The target is the lipopolysaccharide export system protein LptA from Rhodobacterales.

Target sequence: MLRRYLTAVLLLFAAPASAQTNIDLGGISADPNAPVEVTADNLNVDQETGSAVFSGNVVIGQGDLRLSAPQVQVTYSDATGDITRLQASGGVTFATPTEAAEAAEADYDLVAGTLTMTGDVLLTQGASALSAERMVVNLDTGTAQMTGRVRTVFRQDGNN

Starting binder: DQARLEARFRRRLQENLRERFGDADVEVEGVEFAGPPSPSGSSPTLNWLRIVARRAPADDPAARRRRPLDLRDVLAALIEVVREEQ

Here is the predicted structure of the unmutated complex.
């Protein structure tokens, strides 16, 4: 007696577990003439392609904004040869005078003016801390959107 | 002679930045190269660099056609100068 086991494939229609939180980053100041700082232990430039990798204690900033990582790779447009993206990896910190964010990686789209942070994102803003899987910062508007398991990590009202 | 290499690199970078902006008011502040790691730990490595690019204040209203100090232009200038010097 062979019985076919009808495995009922219960398709769990999990609604997208995306939690979307919009945050005003009051510490971002758009000063297009603020000083630009670049620090790295090494800059390797491929002579044939012109591709570039900054490595070792990389800091790239303008004015009061800072992006730090162990490695930053530069990406170019095939059409124009212009720089279009910075891809930071190995543990990334983004900082303003009033906010700090950490993530595993970041992608700075220099054309769009957006910074995308991914991998265990932690944003500290004042007395609050928020975690998420992803955060997109619009550097022109000073706003951020956190998505993916967005949680408050730090209590706001712990003052004396 | 590390000081001479730094001065040449600073000058070349400043020339490149001024060309990219089409305006002479961009300045490079501080260029440092590190030497190899020292056993004493007092010297930076040869590959270490730090640059600050800033724009001098413009007092002349007729100079208002200048471009913003764009991070892309600073990075492009830095990469180009490194590529040419290597």
């Amino acid at each position: 007696m062979l019985r076919r086991y009808l495995t009922a494939v219960l398709l769990l229609f999990a609604a997208p577990a995306s939690a979307q939180t919009n945050i005003d980053l009051g510490g971002i100041s758009a000063d297009p003439n603020a000083p630009v700082e670049v620090t790295a232990d090494n800059l390797n430039v491929d002579q044939e392609t012109g591709s570039a990798v900054f490595s070792g204690n990389v800091v790239i900033g303008q004015g009061d904004l800072r992006l730090s990582a162990p490695q930053v790779q530069v990406t170019y447009s095939d059409a124009t040869g212009d720089i279009t993206r910075l891809q930071a990896s190995g543990g990334v910190t983004f900082a303003t005078p009033t906010e700090a964010a950490e993530a595993a990686e970041a992608d700075y789209d220099l054309v769009a003016g957006t910074l995308t942070m991914t991998g265990d994102v932690l944003l500290t803003q004042g007395a609050s801390a928020l975690s998420a899987e992803r955060m997109v910062v619009n550097l022109d508007t000073g706003t951020a959107q956190m998505t993916g398991r967005v949680r408050t990590v730090f209590r706001q009202d712990g003052n004396n | 002679d590390q000081a001479r290499l730094e001065a040449r690199f600073r000058r070349r970078l400043q020339e490149n930045l001024r060309e990219r902006f089409g305006d002479a008011d961009v300045e490079v502040e501080g260029v440092e190269f590190a030497g190899p790691p020292s056993p004493s730990g007092s010297s930076p490595t040869l590959n270490w660099l730090r640059i600050v690019a800033r724009r001098a204040p413009a007092d002349d209203p007729a100079a208002r056609r200048r471009r913003p100090l764009d991070l892309r232009d600073v990075l492009a200038a830095l990469i180009e100068v490194v590529r040419e010097e290597q």

All structures and binding changes here are computed predictions, not laboratory measurements.

## Variant 1

Binder Trp48 rests against target Asp41, while binder Leu49 makes only a backbone hydrogen bond to target Ala40. What does W48G/L49F do?

Prediction: The pair stabilizes the complex, and this variant becomes the parent sequence. Gly48 retains a backbone bond to Asp41, and Phe49 adds packing against target Val38, Thr39, Ala40, Leu43 and Phe54. The ring plausibly fills a hydrophobic patch, though either substitution could be responsible.

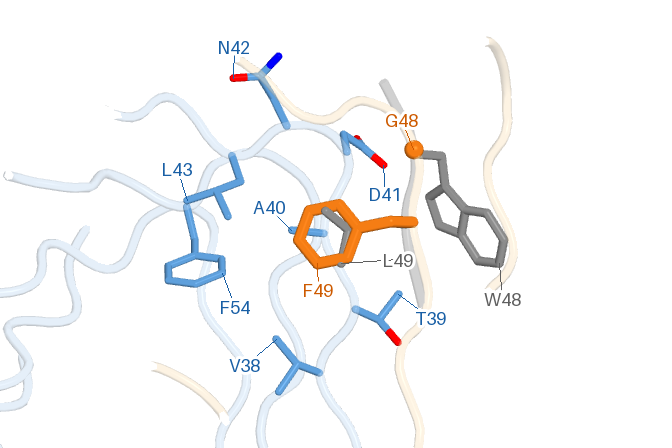
W48G/L49F near target Asp41, Leu43 and Phe54, with old side chains gray, new ones orange and target residues blue. Only one of the repeated predictions is pictured each time, with dashes for its possible hydrogen bonds; only those that persist from model to model count as bonds in the text.

## Variant 2

Binder Phe49 covers that patch, and helix residue Ile79 touches target Val45, Ala52, Phe54 and Val74. How does F49W/I79Y fare?

Prediction: A large loss. Trp49 keeps the same partners, but Tyr79 trades target Ala52, Phe54 and Val74 for Gly50, Ser51 and Tyr76. One or both rings may be too bulky.

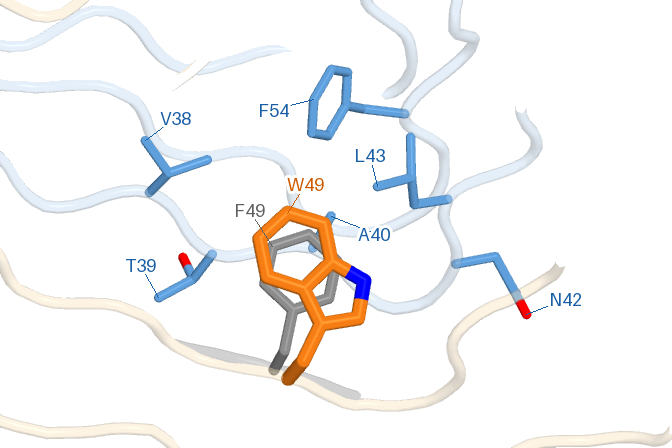
F49W beside target Val38, Leu43 and Phe54.

## Variant 3

Binder Leu46 pairs its backbone with target Leu43, and helix residue Leu75 meets target Val38, Phe54 and Leu86. What follows from L46T/L75Y?

Prediction: The complex is destabilized. Thr46 loses the backbone bond, while Tyr75 leaves Leu86 and reaches target Ile60, Val74 and Ile83. Burying a hydroxyl among hydrophobic groups may be costly, but its effect is not isolated.

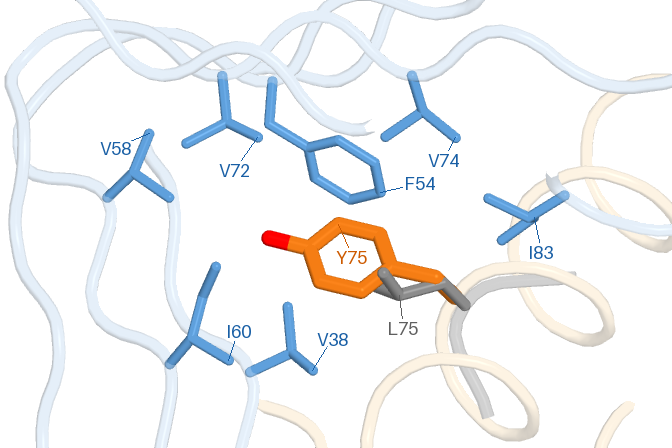
L75Y among target Val38, Phe54, Ile60 and Ile83.

## Variant 4

What if L46H alone replaces that binder strand residue, paired with target Leu43?

Prediction: It is harmless, but the parent sequence stays. His46 only grazes the target, and neighboring strand bonds disappear, while binder Arg83 gains a hydrogen bond to target Gln47. Leucine itself seems dispensable here.

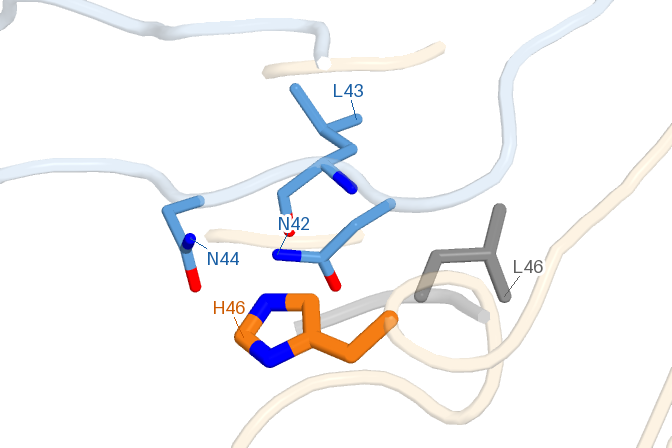
L46H beside target Asn42, Leu43 and Asn44.

## Variant 5

Binder Leu46 bonds to target Leu43, and binder loop residue Pro68 brushes target Pro32. What comes of L46V/P68I?

Prediction: The pair is very harmful. Val46 keeps the backbone bond, Ile68 contacts target Tyr108 and Leu139, and binder Leu69 leaves target Val36. Removing the rigid proline may rearrange the loop, although valine could contribute.

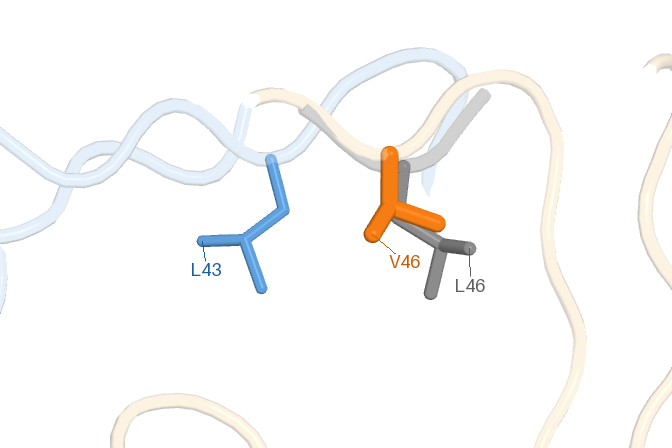
L46V opposite target Leu43.

## Variant 6

Binder strand residue Ala53 shares a backbone bond with target Val36. What is the effect of A53W?

Prediction: A loss. Trp53 keeps the bond and adds packing with target Val36 and Val38, while binder Thr45 leaves target Asn44. The contacts offer no clear explanation, though crowding is possible.

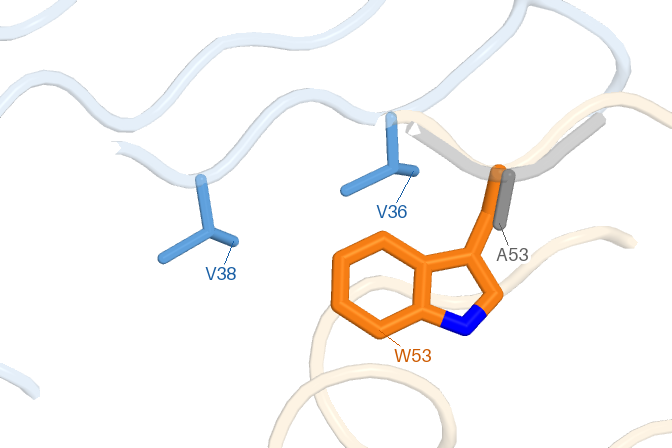
A53W beside target Val36 and Val38.

## Variant 7

Binder Ala53 pairs with target Val36, while helix residue Arg83 lies against target Val45, Gln47 and Gly50 and bonds to the backbones of Gln47 and Glu48. Does A53V/R83A matter?

Prediction: Little changes, and neither substitution is kept. Val53 preserves the pairing, while Ala83 holds only a backbone bond to Gln47. A new hydrogen bond from binder Arg55 to target Asn33 may compensate.

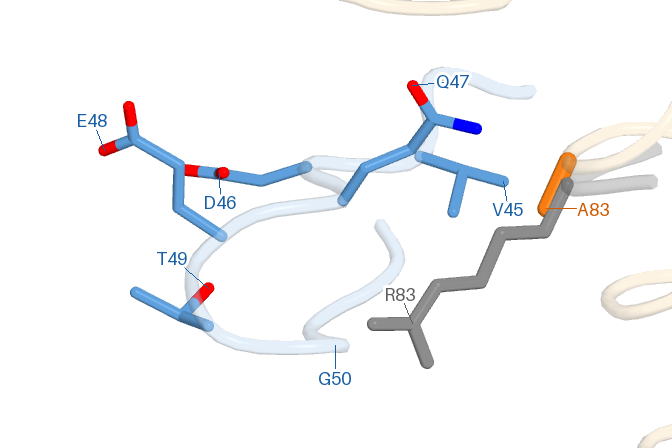
R83A near target Val45, Gln47 and Glu48.

## Variant 8

How about A53I/R83T at the same binder positions, facing target Val36 and the Gln47 loop?

Prediction: Again harmless, and again not adopted. Ile53 stays paired, Thr83 touches Gln47, and the same Arg55 bond appears. Arg83 seems replaceable despite its many contacts.

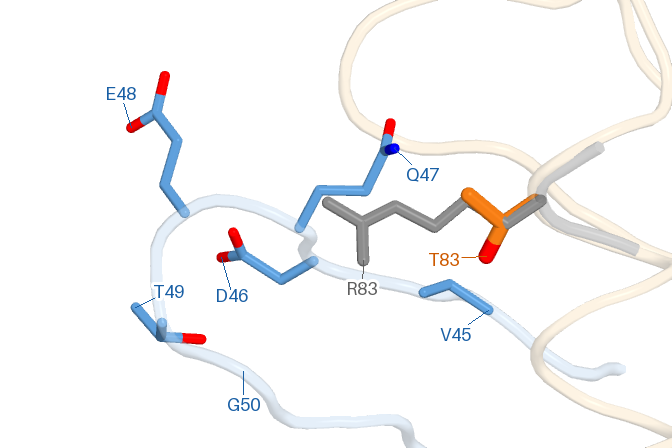
R83T near target Val45, Gln47 and Gly50.

## Variant 9

Binder Phe49 covers target Val38, Leu43 and Phe54, and helix residue Ala76 touches target Ile83. What happens with F49A/A76D?

Prediction: This destabilizes the complex. Ala49 retains only its backbone bond, while Asp76 stays against Ile83 and bonds to target Tyr76. Lost ring packing or a charge beside a hydrophobic residue could explain it.

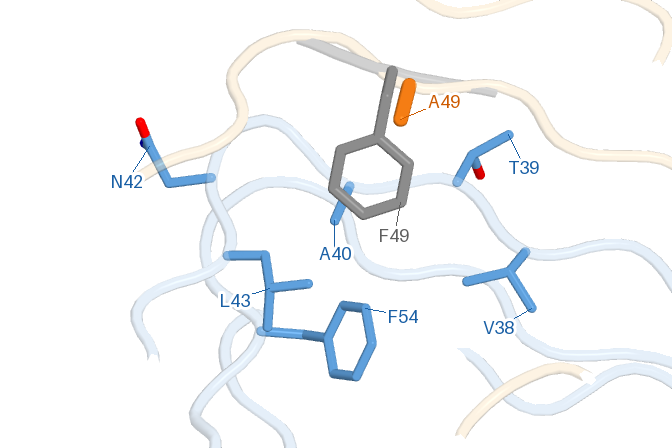
F49A facing target Val38, Leu43 and Phe54.

## Variant 10

Binder strand residue Pro44 pairs with target Val45 and touches target Gln47. What does P44A bring?

Prediction: A gain, giving a new parent sequence. Ala44 keeps the pairing, and binder Ser42 now bonds to target Asp46 and Gln47 and touches Glu48. Without proline's constraint, the strand can probably pair farther along the target.

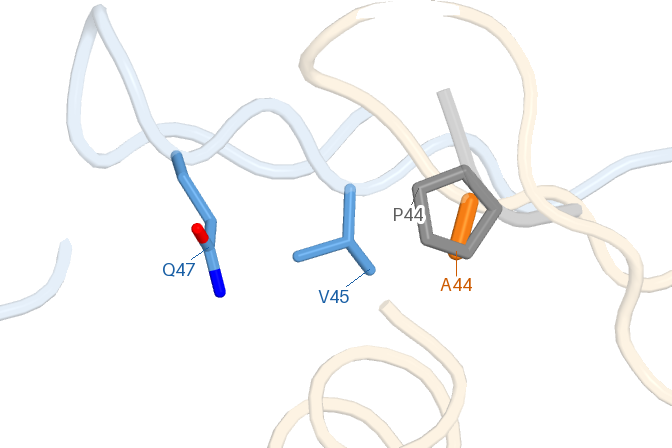
P44A beside target Val45 and Gln47.

## Variant 11

The binder's terminal Gln86 hydrogen-bonds to target Gln47 and the backbone of target Val45. How does Q86F compare?

Prediction: It is harmful. Phe86 finds no stable contact, probably because its ring cannot replace the amide's hydrogen bonds.

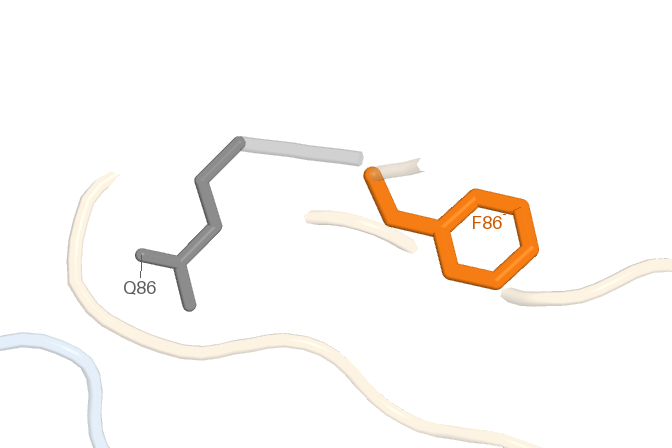
Q86F, with the old binder superimposed on the new pose.

## Variant 12

Binder loop residue Asp70 skims target Val36 and Gln62, and helix residue Val82 touches target Val45. What does D70Y/V82I change?

Prediction: Very little, so the parent sequence stands. Tyr70 reaches target Pro32 and Ile82 adds target Leu43, but binder Ile79 leaves target Phe54. These shifts may cancel.

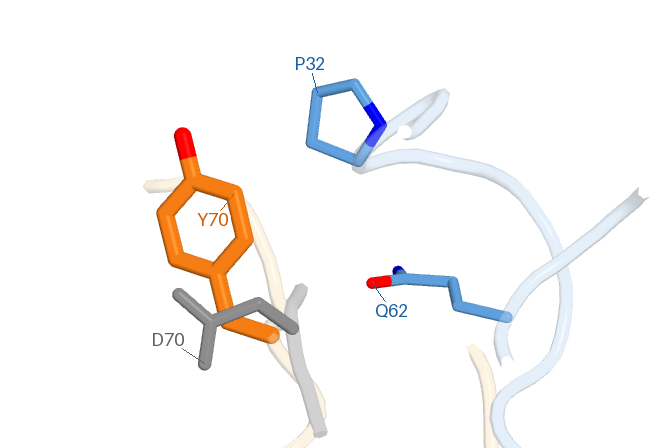
D70Y near target Pro32 and Gln62.

## Variant 13

Binder Ala53 pairs with target Val36, while binder Ile79 nestles among target Val45, Ala52, Phe54, Val74 and Tyr76. Where does A53I/I79V lead?

Prediction: The pair is neutral and is not retained. Ile53 stays paired, and Val79 keeps only Val45 and Ala52. A smaller aliphatic residue seems acceptable, perhaps because binder Phe49 regains packing with target Val38.

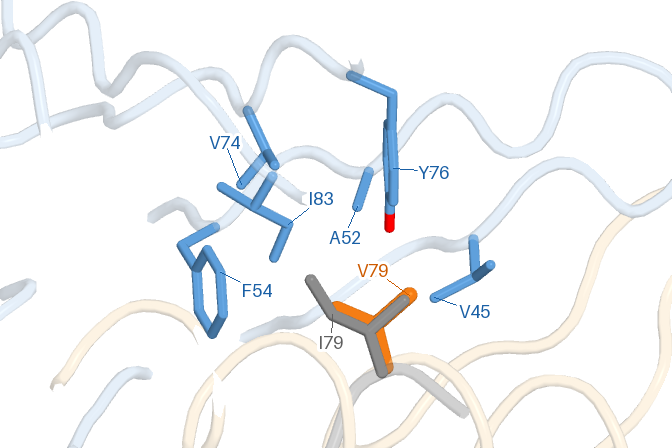
I79V among target Val45, Ala52 and Phe54.

## Variant 14

On the binder strand, Arg50 forms a salt bridge with target Glu37, and Ile51 pairs with target Val38. What results from R50Q/I51R?

Prediction: The complex is strongly destabilized. Both interactions vanish, and the new residues scarcely reach the target. Removing a matched charge while placing another near hydrophobic Val38 probably disrupts the strand pairing.

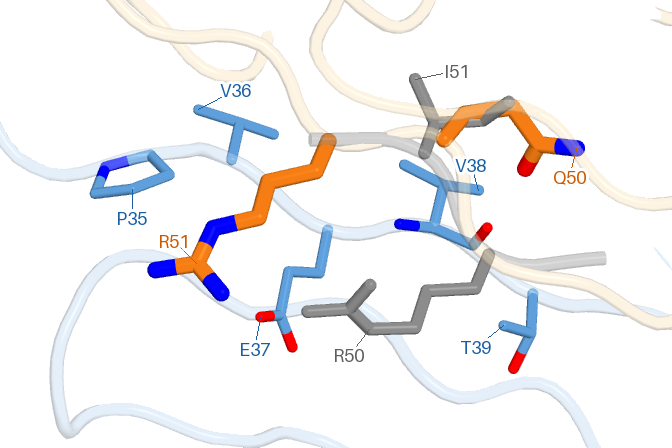
R50Q/I51R near target Glu37 and Val38, with the old binder superimposed on the new pose.

## Variant 15

Binder Leu46 pairs with target Leu43, and helix residue Arg72 leans on target Leu110. What does L46H/R72Q do?

Prediction: A large loss, although both contacts persist and so do not explain it. L46H alone is harmless in an earlier parent sequence, which casts suspicion on R72Q or the combination.

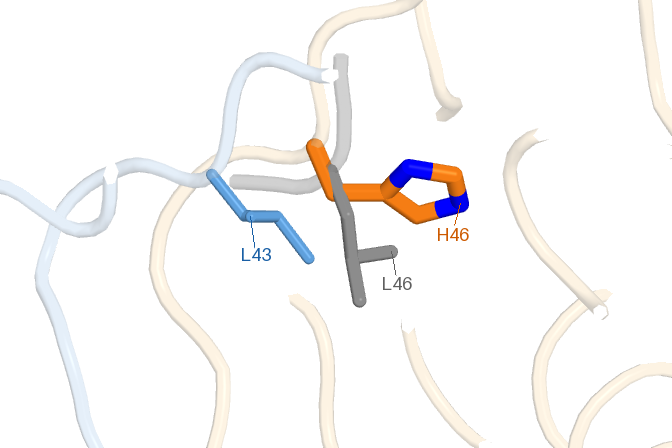
L46H opposite target Leu43.

## Variant 16

Binder loop residue Ser42 contacts target Asp46, Gln47 and Glu48, while binder Asp70 hardly meets target Val36 and Gln62. How does S42G/D70Q fare?

Prediction: It is helpful and gives the new parent sequence. Gly42 keeps only the backbone bond to Gln47, and Gln70 remains peripheral. Binder Ala44, Thr45 and Val82 gain packing with target Gln47, Asn44 and Leu43, respectively. Glycine's flexibility or the removal of a negative charge may be responsible.

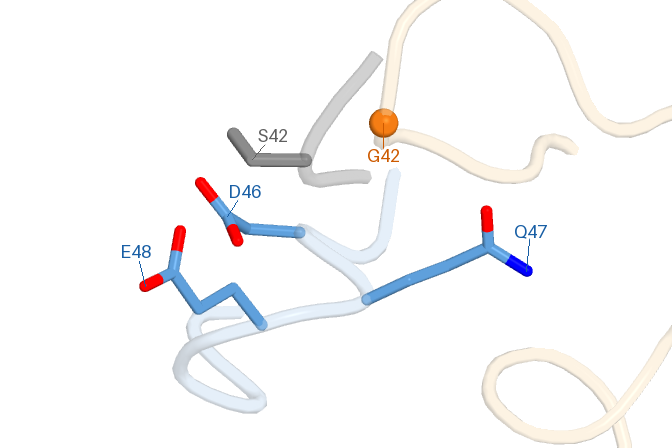
S42G beside target Asp46, Gln47 and Glu48.

## Variant 17

Binder strand residue Ser43 lightly contacts target Asn44 through Gln47. What about S43R?

Prediction: No appreciable change, so the parent sequence remains. Arg43 adds a hydrogen bond to target Asn44 and a salt bridge with target Asp46. The cost of desolvating and ordering arginine may offset them.

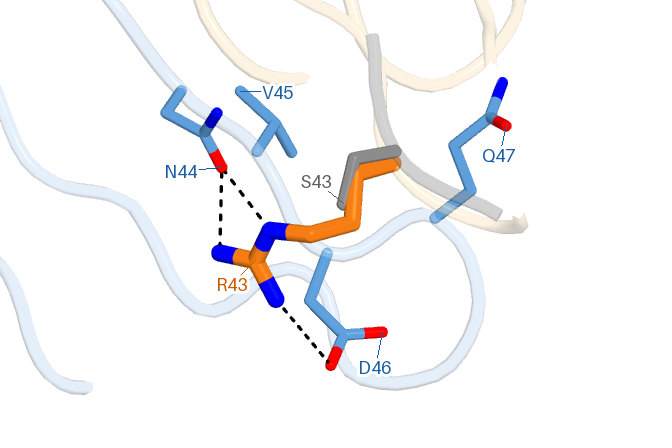
S43R beside target Asn44, Val45 and Asp46.

## What LptA wants from a binder

The best design is variant 16, carrying S42G/P44A/W48G/L49F/D70Q, with a large predicted gain over the start.

Final binder: DQARLEARFRRRLQENLRERFGDADVEVEGVEFAGPPSPSGGSATLNGFRIVARRAPADDPAARRRRPLQLRDVLAALIEVVREEQ

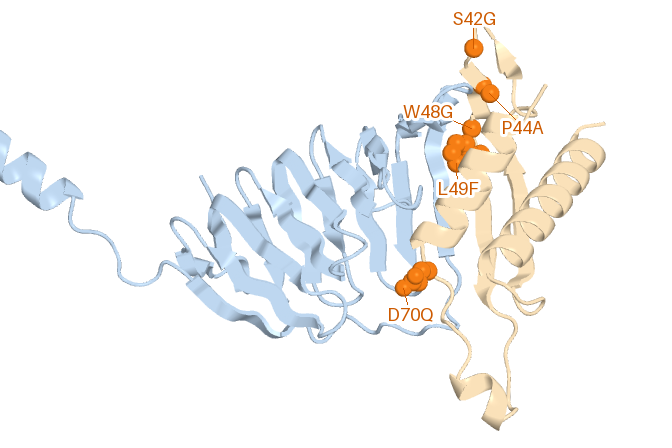
The final complex, with the target pale blue, the binder pale orange and substituted side chains as orange spheres.

The predictions favor backbone pairing from binder positions 42, 44, 46, 48, 49, 51 and 53 along target Val36 to Gln47. They favor alanine over proline at 44 and, as parts of paired substitutions, glycine at 42 and 48 and phenylalanine at 49. Aliphatic binder residues Leu71, Leu75, Leu78, Ile79 and Val82 cover the target's hydrophobic face around Leu43, Val45, Phe54 and Ile60.

They also favor keeping binder Gln86 and, on evidence from pairs only, Arg50, Ile51, Pro68 and Arg72. Tryptophan at 53 is best avoided, and probably tyrosine at 75 or 79, aspartate at 76, and alanine or tryptophan at 49. Extra contacts alone do not ensure a predicted gain.